The target is the THUMP domain of a probable tRNA sulfurtransferase from Halothermothrix orenii. The site runs from a strand through a loop into a helix and is rich in basic side chains. The binder is an antibody Fv, and all structures and binding effects described here come from computation, not experiment.

Target sequence: NQFIEKLKMVPGIVSLSPTAVCPLDFDSLKETSVKVLKDAINDYPATFKVETRRANKQFPYKSPEVSREIGAHLLRSINTPDHNILTVDVHNPRYTLKIEIRKKNIYVFTRS

Starting antibody: VH: EVTLKESGPALVKPTQTLTLTCTFSGFSFTSPKDLIGWIRQPPGKALEWLANISAEDRKHYNPSLKNRLTISKDTSKNQVVLTMTNMDPVDTATYYCAREDSDAFDVWGQGTMVTVSS VL: DIQMTQSPSSLSASVGDRVTITCLASEDKDITVAWYQQKPGKAPKLLIYADDTLQSGVPSRFSGSGSGTDYTLTISSLQPEDFATYYCQQADYYPETFGGGTKVEIK

The two are predicted to dock like this:
């Protein structure tokens, strides 16, 4: 990923995922969030949290609402009875899914 | 022109249930970003947020009021209704409804004074 | 819950003075702040939203700024009609909360 390679050359940046872009709607955000987090997780069991920054105040849901709904969706979409366990850890997560809601698009990426 | 107007009783006895109606006009209340909220202000005191409701029927309440509040809407009448149970003299206040958009209340009703006394 | 602490609770100033009102958030959660003016017997009126965006019809002598936990409302040249109580507010997190208010008196 050319974007990631360029960022890794900047001092002070340790780990980033590719930034995914999706339309300003919740269903697109849900789909994109699943893809981004699944692609980032190497091993199970894993812990995560969702952090949302709402720069676009016209988006109808407040940041905590987005984080809660996307977190729940990730758990429902990734956990299975017979597979590795994904759980929420708000204090010391292995992965943080970052959501930035801007005027034209939503940006989704991980930090670990 | 967007307007909101509160209606309800001016006097309520302790322990009774207060029902306030907010009648709005000048907007359709169909956009998910719009909310209608209730705020109260005891005489000479600060504003206190009580509850809000969205066009999609998402509801939020001030937890300090221990489940005394119920908010509902009737879009066919352009109304939002707040019910507050077990009224006490400390609940004496002016009650406002207001439209919330972009995390701010941009249009307010004139308010209605509710006095709670024996 | 995020508490908003306003200071001062009251102040007196002369026409033409620069007035600054401070609002402190109890937590640094990247909130945005709205400011309201309320005159006696009237409903509050929105002045500033999203920290620094002036509501339509509000005079340009009003401005807002701040980030983190510290937010300010500034009136650059106080006018006689600015006698009022001012409130800050955050609505990024439920419950939504207002500051305690600042009463501005004209000397």
């Amino acid at each position: 990923n050319q974007f990631i390679e360029k960022l890794k050359m900047v001092p002070g940046i340790v780990s980033l995922s590719p930034t995914a872009v999706c339309p300003l709607d919740f269903d697109s955000l849900k789909e994109t969030s699943v893809k981004v987090l699944k692609d980032a997780i190497n091993d199970y069991p894993a812990t995560f949290k969702v952090e949302t920054r709402r720069a676009n105040k016209q988006f109808p849901y407040k940041s905590p609402e987005v984080s809660r709904e996307i977190g729940a969706h990730l758990l429902r979409s990734i956990n299975t009875p017979d597979h590795n366990i994904l759980t929420v850890d708000v204090h010391n997560p292995r992965y943080t899914l970052k959501i930035e809601i801007r005027k034209k698009n939503i940006y989704v990426f991980t930090r670990s | 022109e967007v307007t909101l107007k509160e209606s309800g009783p001016a006097l309520v006895k302790p322990t009774q249930t207060l029902t306030l109606t907010c009648t709005f006009s000048g907007f359709s209340f169909t956009s998910p970003k719009d909310l209608i909220g209730w705020i109260r202000q005891p005489p000479g005191k600060a504003l206190e947020w009580l509850a809000n409701i969205s066009a999609e029927d998402r509801k939020h309440y001030n937890p300090s009021l221990k489940n005394r509040l119920t908010i509902s809407k009737d879009t066919s009448k352009n109304q939002v209704v707040l019910t507050m149970t077990n009224m006490d003299p400390v609940d004496t206040a002016t009650y406002y409804c207001a439209r919330e958009d972009s995390d701010a209340f941009d249009v307010w009703g004139q308010g209605t004074m509710v006095t709670v006394s024996s | 819950d995020i508490q908003m602490t306003q200071s001062p609770s009251s102040l007196s100033a002369s026409v033409g003075d620069r007035v600054t009102i401070t609002c402190l958030a109890s937590e640094d959660k990247d909130i945005t702040v709205a400011w309201y003016q309320q005159k006696p017997g009237k409903a509050p009126k929105l002045l500033i939203y999203a920290d620094d965006t002036l509501q339509s019809g509000v005079p340009s002598r009003f401005s807002g700024s701040g980030s983190g936990t510290d937010y300010t409302l500034t009136i650059s040249s106080l006018q006689p009609e600015d006698f009022a109580t001012y409130y800050c507010q955050q609505a990024d997190y439920y419950p939504e909360t207002f500051g305690g208010g600042t009463k501005v008196e004209i000397k």

Numbering is sequential along each chain and follows no antibody scheme. On the target, Thr52, Arg53 and Arg54 lie in the strand, Ala55, Lys57, Pro60, Tyr61 and Lys62 in the loop, and Ser63, Pro64 and Glu65 in the helix. Each mutant is compared with the parent sequence, meaning the best design so far.

## Mutant 1: light-chain D30E + D92Q

Asp30 in CDR-L1 grazes target Arg53, while Asp92 in CDR-L3 forms a salt bridge with target Lys57. The pair of mutations is predicted to improve binding, and this mutant becomes the parent sequence.

The longer Glu30 rests against Arg53. Gln92 hydrogen-bonds to target Arg54 and Ser63, including the Ser63 backbone. These gains apparently outweigh the loss of the Lys57 salt bridges to Asp92 and heavy-chain Asp103, though neither mutation can be credited alone.

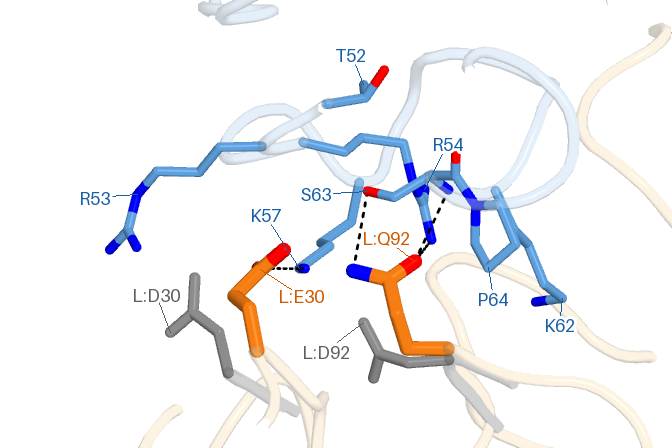
Light-chain D30E + D92Q near target Arg53, Arg54, Lys57 and Ser63, with old side chains gray, new ones orange and target residues blue. In every panel, a dashed line is a polar contact in that particular model; the text goes by what most predictions agree on, which may be fewer bonds.

## Mutant 2: heavy-chain L35Y + S54L

Neither Leu35 in CDR-H1 nor Ser54 in CDR-H2 makes a lasting contact with the target. The mutant is inferior by the score and is set aside.

Tyr35 reaches target Lys62 and hydrogen-bonds to Glu65, which Leu54 only brushes. Meanwhile, light-chain Gln92 loses a hydrogen bond to target Ser63. The added bulk may shift the fit, so that a local gain costs something elsewhere.

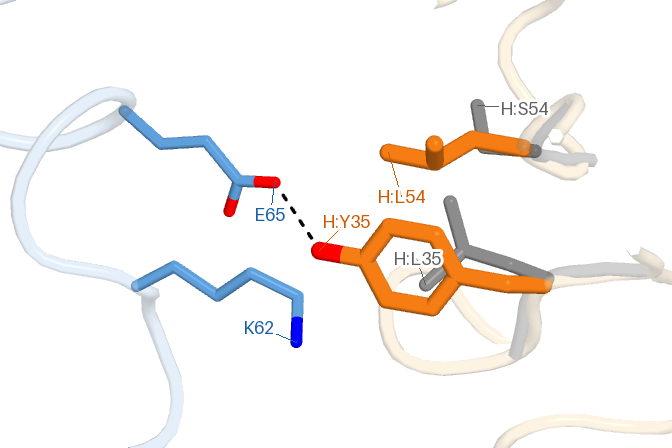
Heavy-chain L35Y + S54L beside target Lys62 and Glu65, with the old binder superimposed on the new pose.

## Mutant 3: heavy-chain E56Y + H60Y

In CDR-H2, Glu56 hydrogen-bonds to target Tyr61 and His60 to target Glu65. With tyrosine at both positions, the antibody is predicted to bind far worse, so the parent sequence stays.

The mutant cannot be placed reliably, leaving its contacts unknown. Tyrosine can form hydrogen bonds too, but its size may put the hydroxyl beyond the original partners.

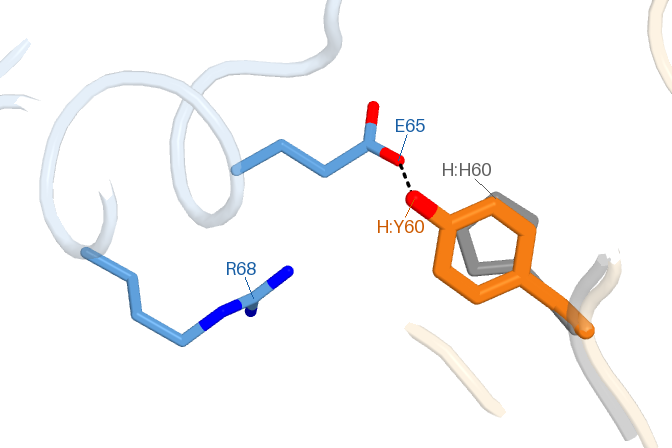
Heavy-chain H60Y with target Glu65 and Arg68.

## Mutant 4: heavy-chain R58M + light-chain Y94D

Arg58 in CDR-H2 forms a salt bridge with target Glu65, lies against Tyr61 and hydrogen-bonds to the Pro60 backbone. Tyr94 in CDR-L3 leans on target Lys62. The modelled interface deteriorates sharply, and both mutations are dropped.

No dependable complex emerges. Methionine keeps a long chain but lacks the charge, while aspartate gives up the aromatic surface. Either loss could be responsible.

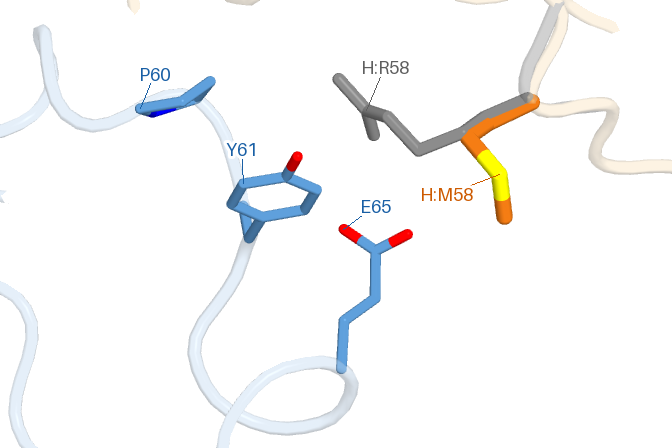
Heavy-chain R58M overlaid on the earlier pose, near target Pro60, Tyr61 and Glu65.

## Mutant 5: heavy-chain E100D + light-chain Q92L

Glu100 in CDR-H3 pairs with the charge of target Lys62, and Gln92 hydrogen-bonds to target Arg54 and Ser63. This combination is predicted to diminish binding greatly and is not kept.

The binding geometry becomes uncertain. Aspartate preserves the charge but may fall short of Lys62, and the leucine side chain cannot replace glutamine's hydrogen bonds.

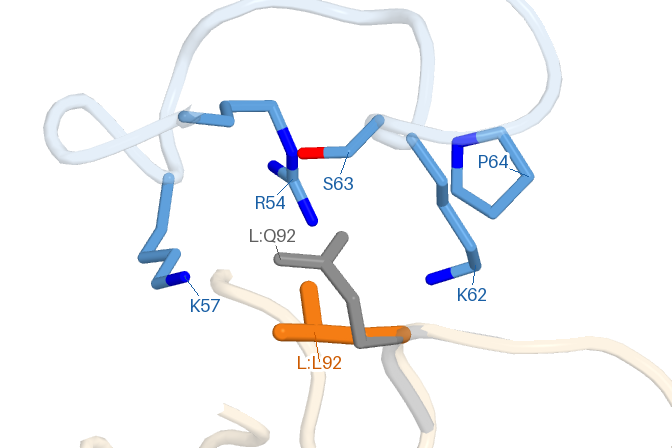
Light-chain Q92L superimposed on the earlier pose, beside target Arg54 and Ser63.

## Mutant 6: heavy-chain R58L + S102G

Arg58 engages target Pro60, Tyr61 and Glu65, while Ser102 in CDR-H3 hydrogen-bonds to target Gln58. By the score, the mutant is far inferior, and the parent sequence stands.

With no trustworthy structure, the cause can only be inferred. Leucine, like methionine, cannot pair with Glu65, and glycine removes a hydroxyl and may loosen the loop.

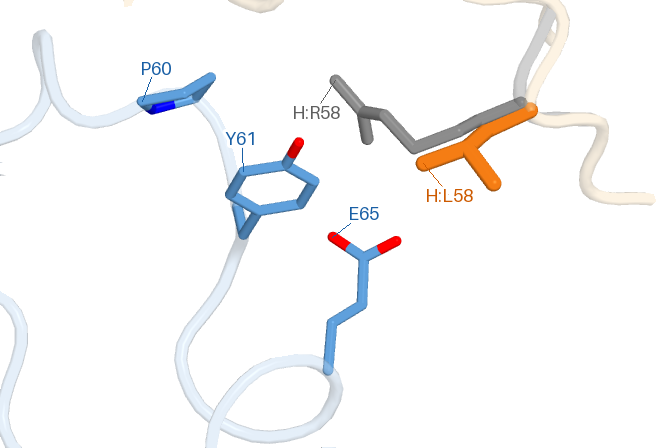
Heavy-chain R58L placed on the earlier pose, with target Pro60, Tyr61 and Glu65.

## Mutant 7: light-chain A91V + Y94F

Both CDR-L3 residues meet target Lys62, Ala91 through a backbone hydrogen bond and Tyr94 through packing. The modelled interface improves, and both mutations enter the parent sequence.

Val91 keeps the backbone bond, and Phe94 now touches target Pro64 and Glu65 as well as Lys62. Light-chain Glu96 gains a salt bridge to Lys62, while heavy-chain Glu56 and His60 settle against target Tyr61 and Glu65, respectively. Removing the hydroxyl may let the ring sit more snugly, although valine could also contribute.

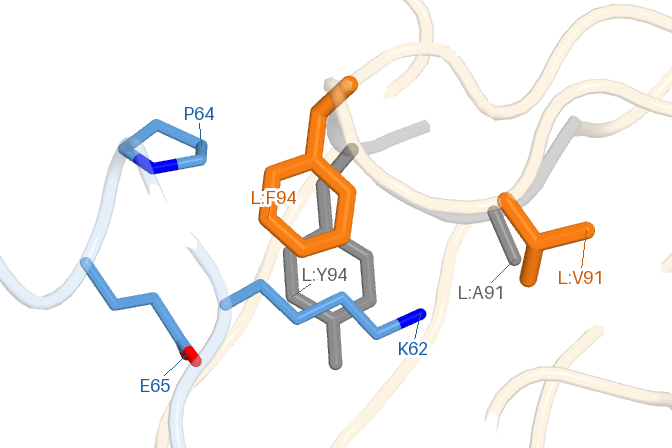
Light-chain A91V + Y94F near target Lys62, Pro64 and Glu65.

## Mutant 8: light-chain V91S + Q92D

Val91 bonds through its backbone to target Lys62. Gln92 lies against target Arg54 and Ser63, hydrogen-bonding to their side chains and backbones. The mutations are predicted to impair binding and are discarded.

Ser91 retains the backbone bond, and Asp92 forms salt bridges with target Arg54 and Lys57. However, light-chain Thr32 loses a hydrogen bond to Lys57, and light-chain Glu96 its bridge to Lys62. Charge pairing here seems a poor trade for glutamine's network.

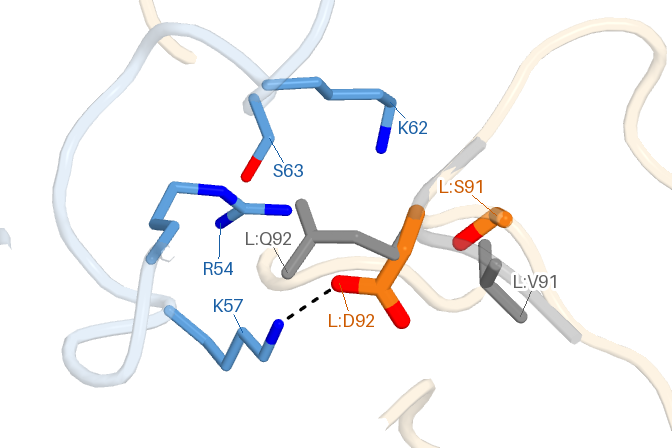
Light-chain V91S + Q92D among target Arg54, Lys57, Lys62 and Ser63.

## Mutant 9: heavy-chain E100W + light-chain Q92Y

Glu100 makes a salt bridge with target Lys62, and Gln92 bonds to target Arg54 and Ser63. Predicted binding is much worse, leaving the parent sequence unchanged.

The antibody finds no well-defined placement. Large aromatic rings probably crowd these polar positions, and tryptophan also removes a countercharge for Lys62.

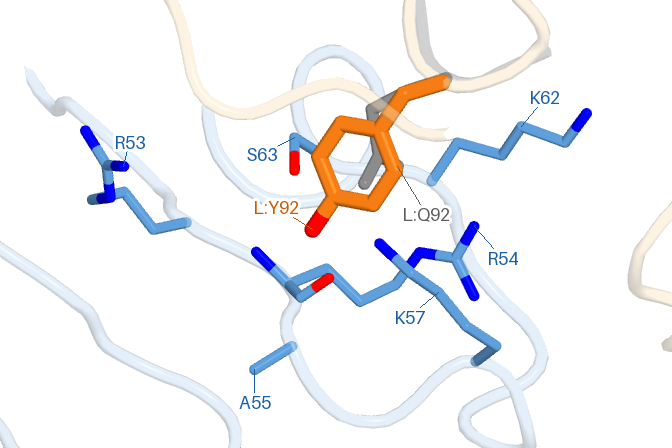
Light-chain Q92Y overlaid on the earlier pose, near target Arg54, Lys57 and Ser63.

## Mutant 10: heavy-chain D103G + light-chain E96S

Asp103 in CDR-H3 forms salt bridges with target Arg54 and Lys62, and Glu96 in CDR-L3 also pairs with Lys62. Replacing them is predicted to impair binding severely, so both acids stay.

The resulting complex is too uncertain to interpret. A plausible cause is that the target's basic side chains are left with too little compensating charge.

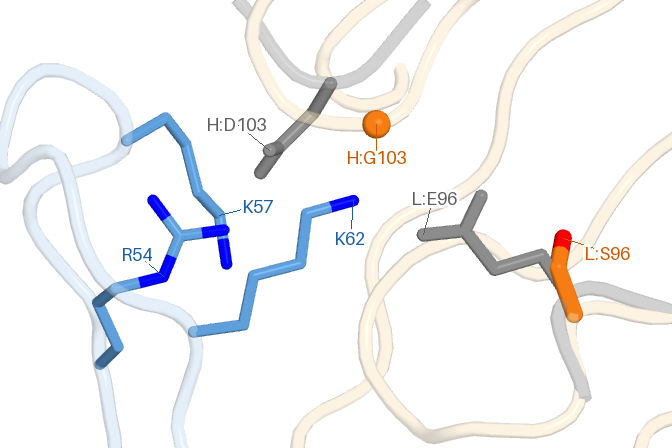
Heavy-chain D103G + light-chain E96S laid onto the earlier pose, with target Arg54, Lys57 and Lys62.

## Mutant 11: light-chain Q92D + F94Y

Gln92 bonds to target Arg54 and Ser63, and Phe94 covers target Lys62, Pro64 and Glu65. Restoring the starting residues gives a mutant that is far inferior by the score, and it is rejected.

No reliable pose is found, although the starting antibody had one with these same residues. They may fit less well alongside light-chain Glu30 and Val91, but there are no contacts to confirm this.

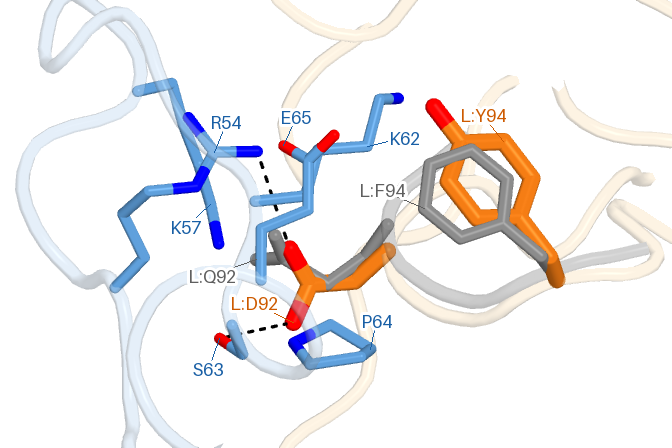
Light-chain Q92D + F94Y with target Arg54, Lys62, Ser63, Pro64 and Glu65.

## Mutant 12: heavy-chain L35Y + light-chain V91S

Leu35 has no consistent target partner, and Val91 makes a backbone hydrogen bond to target Lys62. Together the mutations are predicted to boost binding, giving a new parent sequence.

Tyr35 lies against target Lys62 and Glu65 and hydrogen-bonds to the latter, while Ser91 preserves the backbone bond. Each mutation appeared earlier in an inferior mutant, which suggests that its partner there, or the surrounding sequence, was the problem. Tyr35 supplies the new contacts, but its effect is not isolated.

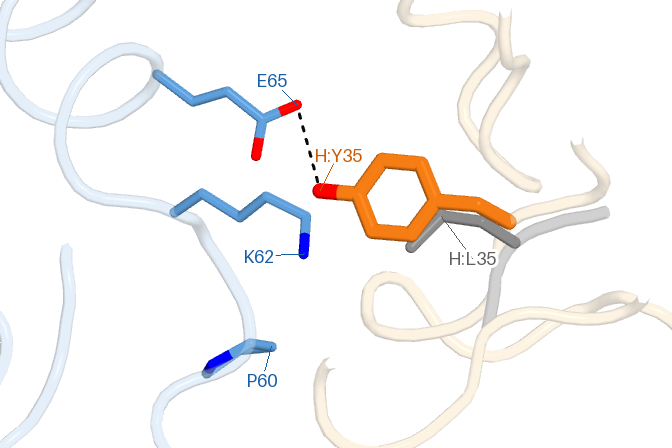
Heavy-chain L35Y beside target Pro60, Lys62 and Glu65.

## Mutant 13: heavy-chain Y35I + light-chain Q92D

Tyr35 contacts target Lys62 and Glu65, and Gln92 holds target Arg54 and Ser63. The modelled interface deteriorates, and the parent sequence is retained.

Ile35 makes no stable contact, and Asp92 again bridges to target Arg54 and Lys57. Heavy-chain Ser102 regains its bond to target Gln58, but light-chain Ile31 loses a backbone bond to Lys57. The gains apparently fail to replace what tyrosine and glutamine provide.

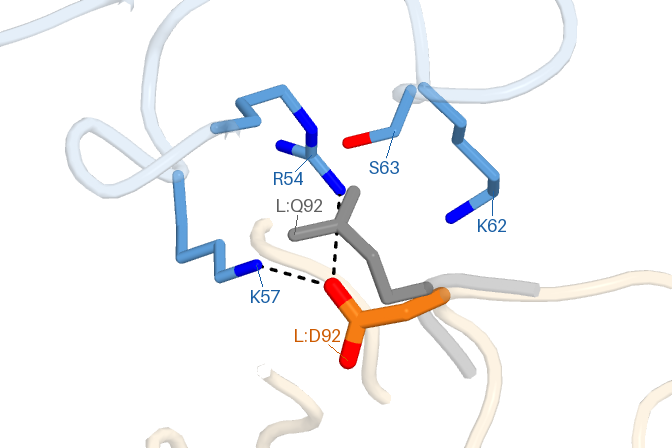
Light-chain Q92D near target Arg54, Lys57, Lys62 and Ser63.

## Mutant 14: heavy-chain R58N + light-chain Y93L

Arg58 rests on target Tyr61 and pairs with Glu65, while Tyr93 in CDR-L3 lies over target Ser63 and Pro64. The mutant is predicted to bind far worse and is not carried forward.

Its position on the target is unresolved. Short, neutral asparagine is unlikely to stand in for arginine, and leucine may cover the proline less well than a flat ring.

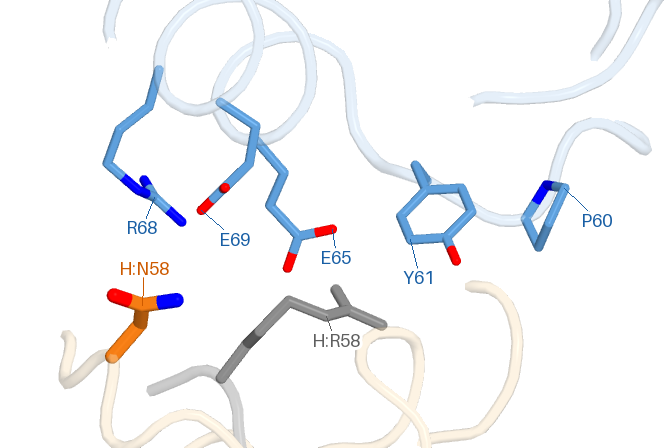
Heavy-chain R58N with target Pro60, Tyr61 and Glu65.

## Mutant 15: heavy-chain E100Q + D103T

Both CDR-H3 acids form salt bridges with target Lys62, and Asp103 also pairs with target Arg54. Neutralizing them is predicted to diminish binding sharply, so the parent sequence stays.

There is no credible complex to inspect. Both replacements remain polar, which suggests that hydrogen bonding alone cannot substitute for charge in this loop.

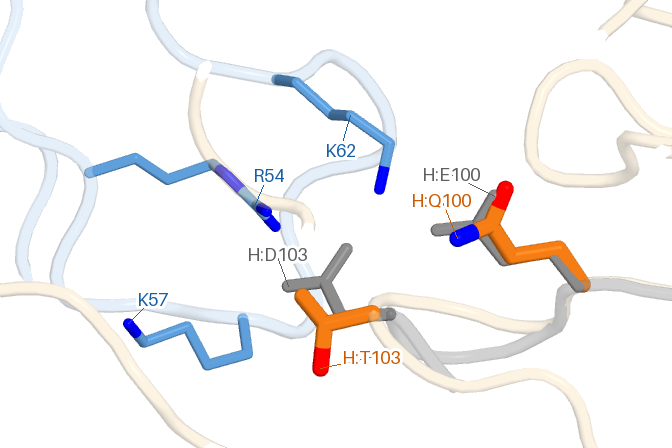
Heavy-chain E100Q + D103T superimposed on the earlier pose, by target Arg54, Lys57 and Lys62.

## Mutant 16: heavy-chain P32L + R58S

Pro32 in CDR-H1 nestles against target Pro60 and Tyr61, and Arg58 engages Tyr61 and Glu65. The score puts this mutant far below the parent sequence, and it is dropped.

As in every other mutant lacking Arg58, no convincing pose forms. The missing Glu65 salt bridge is a likely common cause, though replacing proline could also reshape CDR-H1.

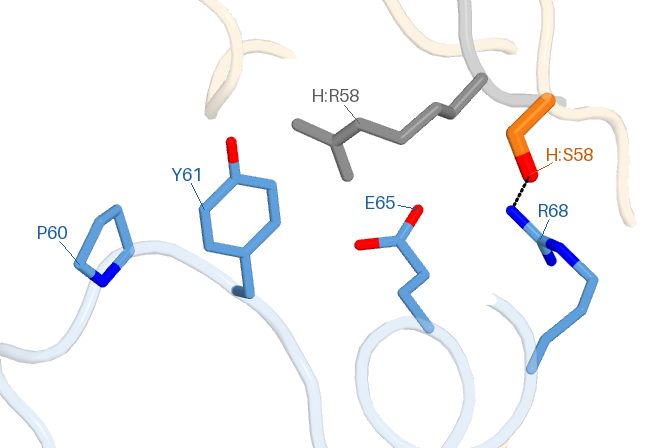
Heavy-chain R58S near target Pro60, Tyr61, Glu65 and Arg68.

## Mutant 17: light-chain I31Q + Y93Q

Ile31 in CDR-L1 makes a backbone hydrogen bond to target Lys57, and Tyr93 covers target Ser63 and Pro64. The mutant is predicted to bind worse, and neither mutation is kept.

Gln31 has no persistent contact, and Gln93 only skims Ser63 and Pro64. Light-chain Glu30 picks up a backbone bond to Lys57, but light-chain Gln92 loses its packing against target Arg54 and its bonds to the target backbone. The replaced residues may therefore help position Gln92.

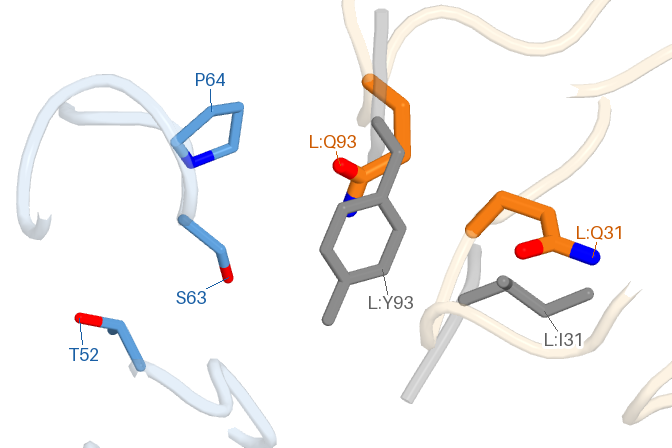
Light-chain I31Q + Y93Q with target Thr52, Ser63 and Pro64.

## The resulting design

The best design is mutant 12, which carries heavy-chain L35Y and light-chain D30E + A91S + D92Q + Y94F relative to the start. It is predicted to bind far better than the starting antibody, with moderate confidence in the modelled interface.

Final antibody: VH: EVTLKESGPALVKPTQTLTLTCTFSGFSFTSPKDYIGWIRQPPGKALEWLANISAEDRKHYNPSLKNRLTISKDTSKNQVVLTMTNMDPVDTATYYCAREDSDAFDVWGQGTMVTVSS VL: DIQMTQSPSSLSASVGDRVTITCLASEDKEITVAWYQQKPGKAPKLLIYADDTLQSGVPSRFSGSGSGTDYTLTISSLQPEDFATYYCQQSQYFPETFGGGTKVEIK

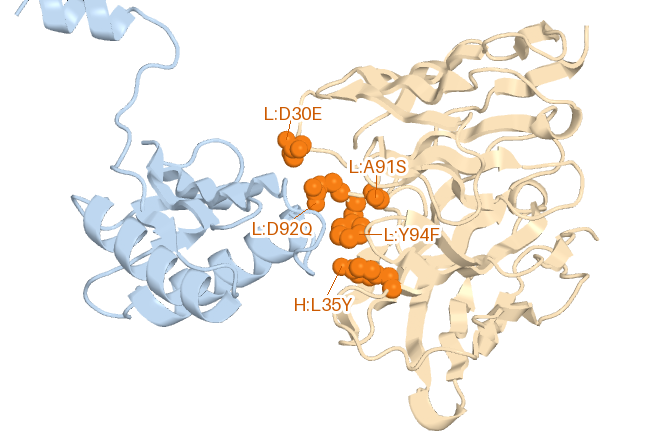
The whole final complex, with the target pale blue, the binder pale orange and side chains that differ from the start as orange spheres.

## What the predictions favor

Because the mutations come in pairs, preferences at single positions are inferences. The predictions favor acids at heavy-chain Glu100 and Asp103, facing target Lys62 and, for Asp103, Arg54. Target Glu65 is best served by the positive charge of heavy-chain Arg58, with hydrogen bonds from heavy-chain Tyr35 and His60. Heavy-chain Pro32, Lys33 and Glu56 line target Pro60 and Tyr61.

In the light chain, the predictions favor glutamine at 92 for bonding to target Arg54 and Ser63, and the aromatic rings of Tyr93 and Phe94 around target Pro64. Light-chain position 91 keeps its backbone bond as alanine, valine or serine, while light-chain Glu30, Ile31 and Thr32 cover the edge at target Arg53, Ala55 and Lys57.

The predictions argue against neutralizing the CDR-H3 acids, replacing heavy-chain Arg58, adding bulk to CDR-H2 or removing the CDR-L3 rings. They also disfavor aspartate at light-chain 92: even on this basic surface, a well-placed neutral amide appears to be worth more than extra salt bridges.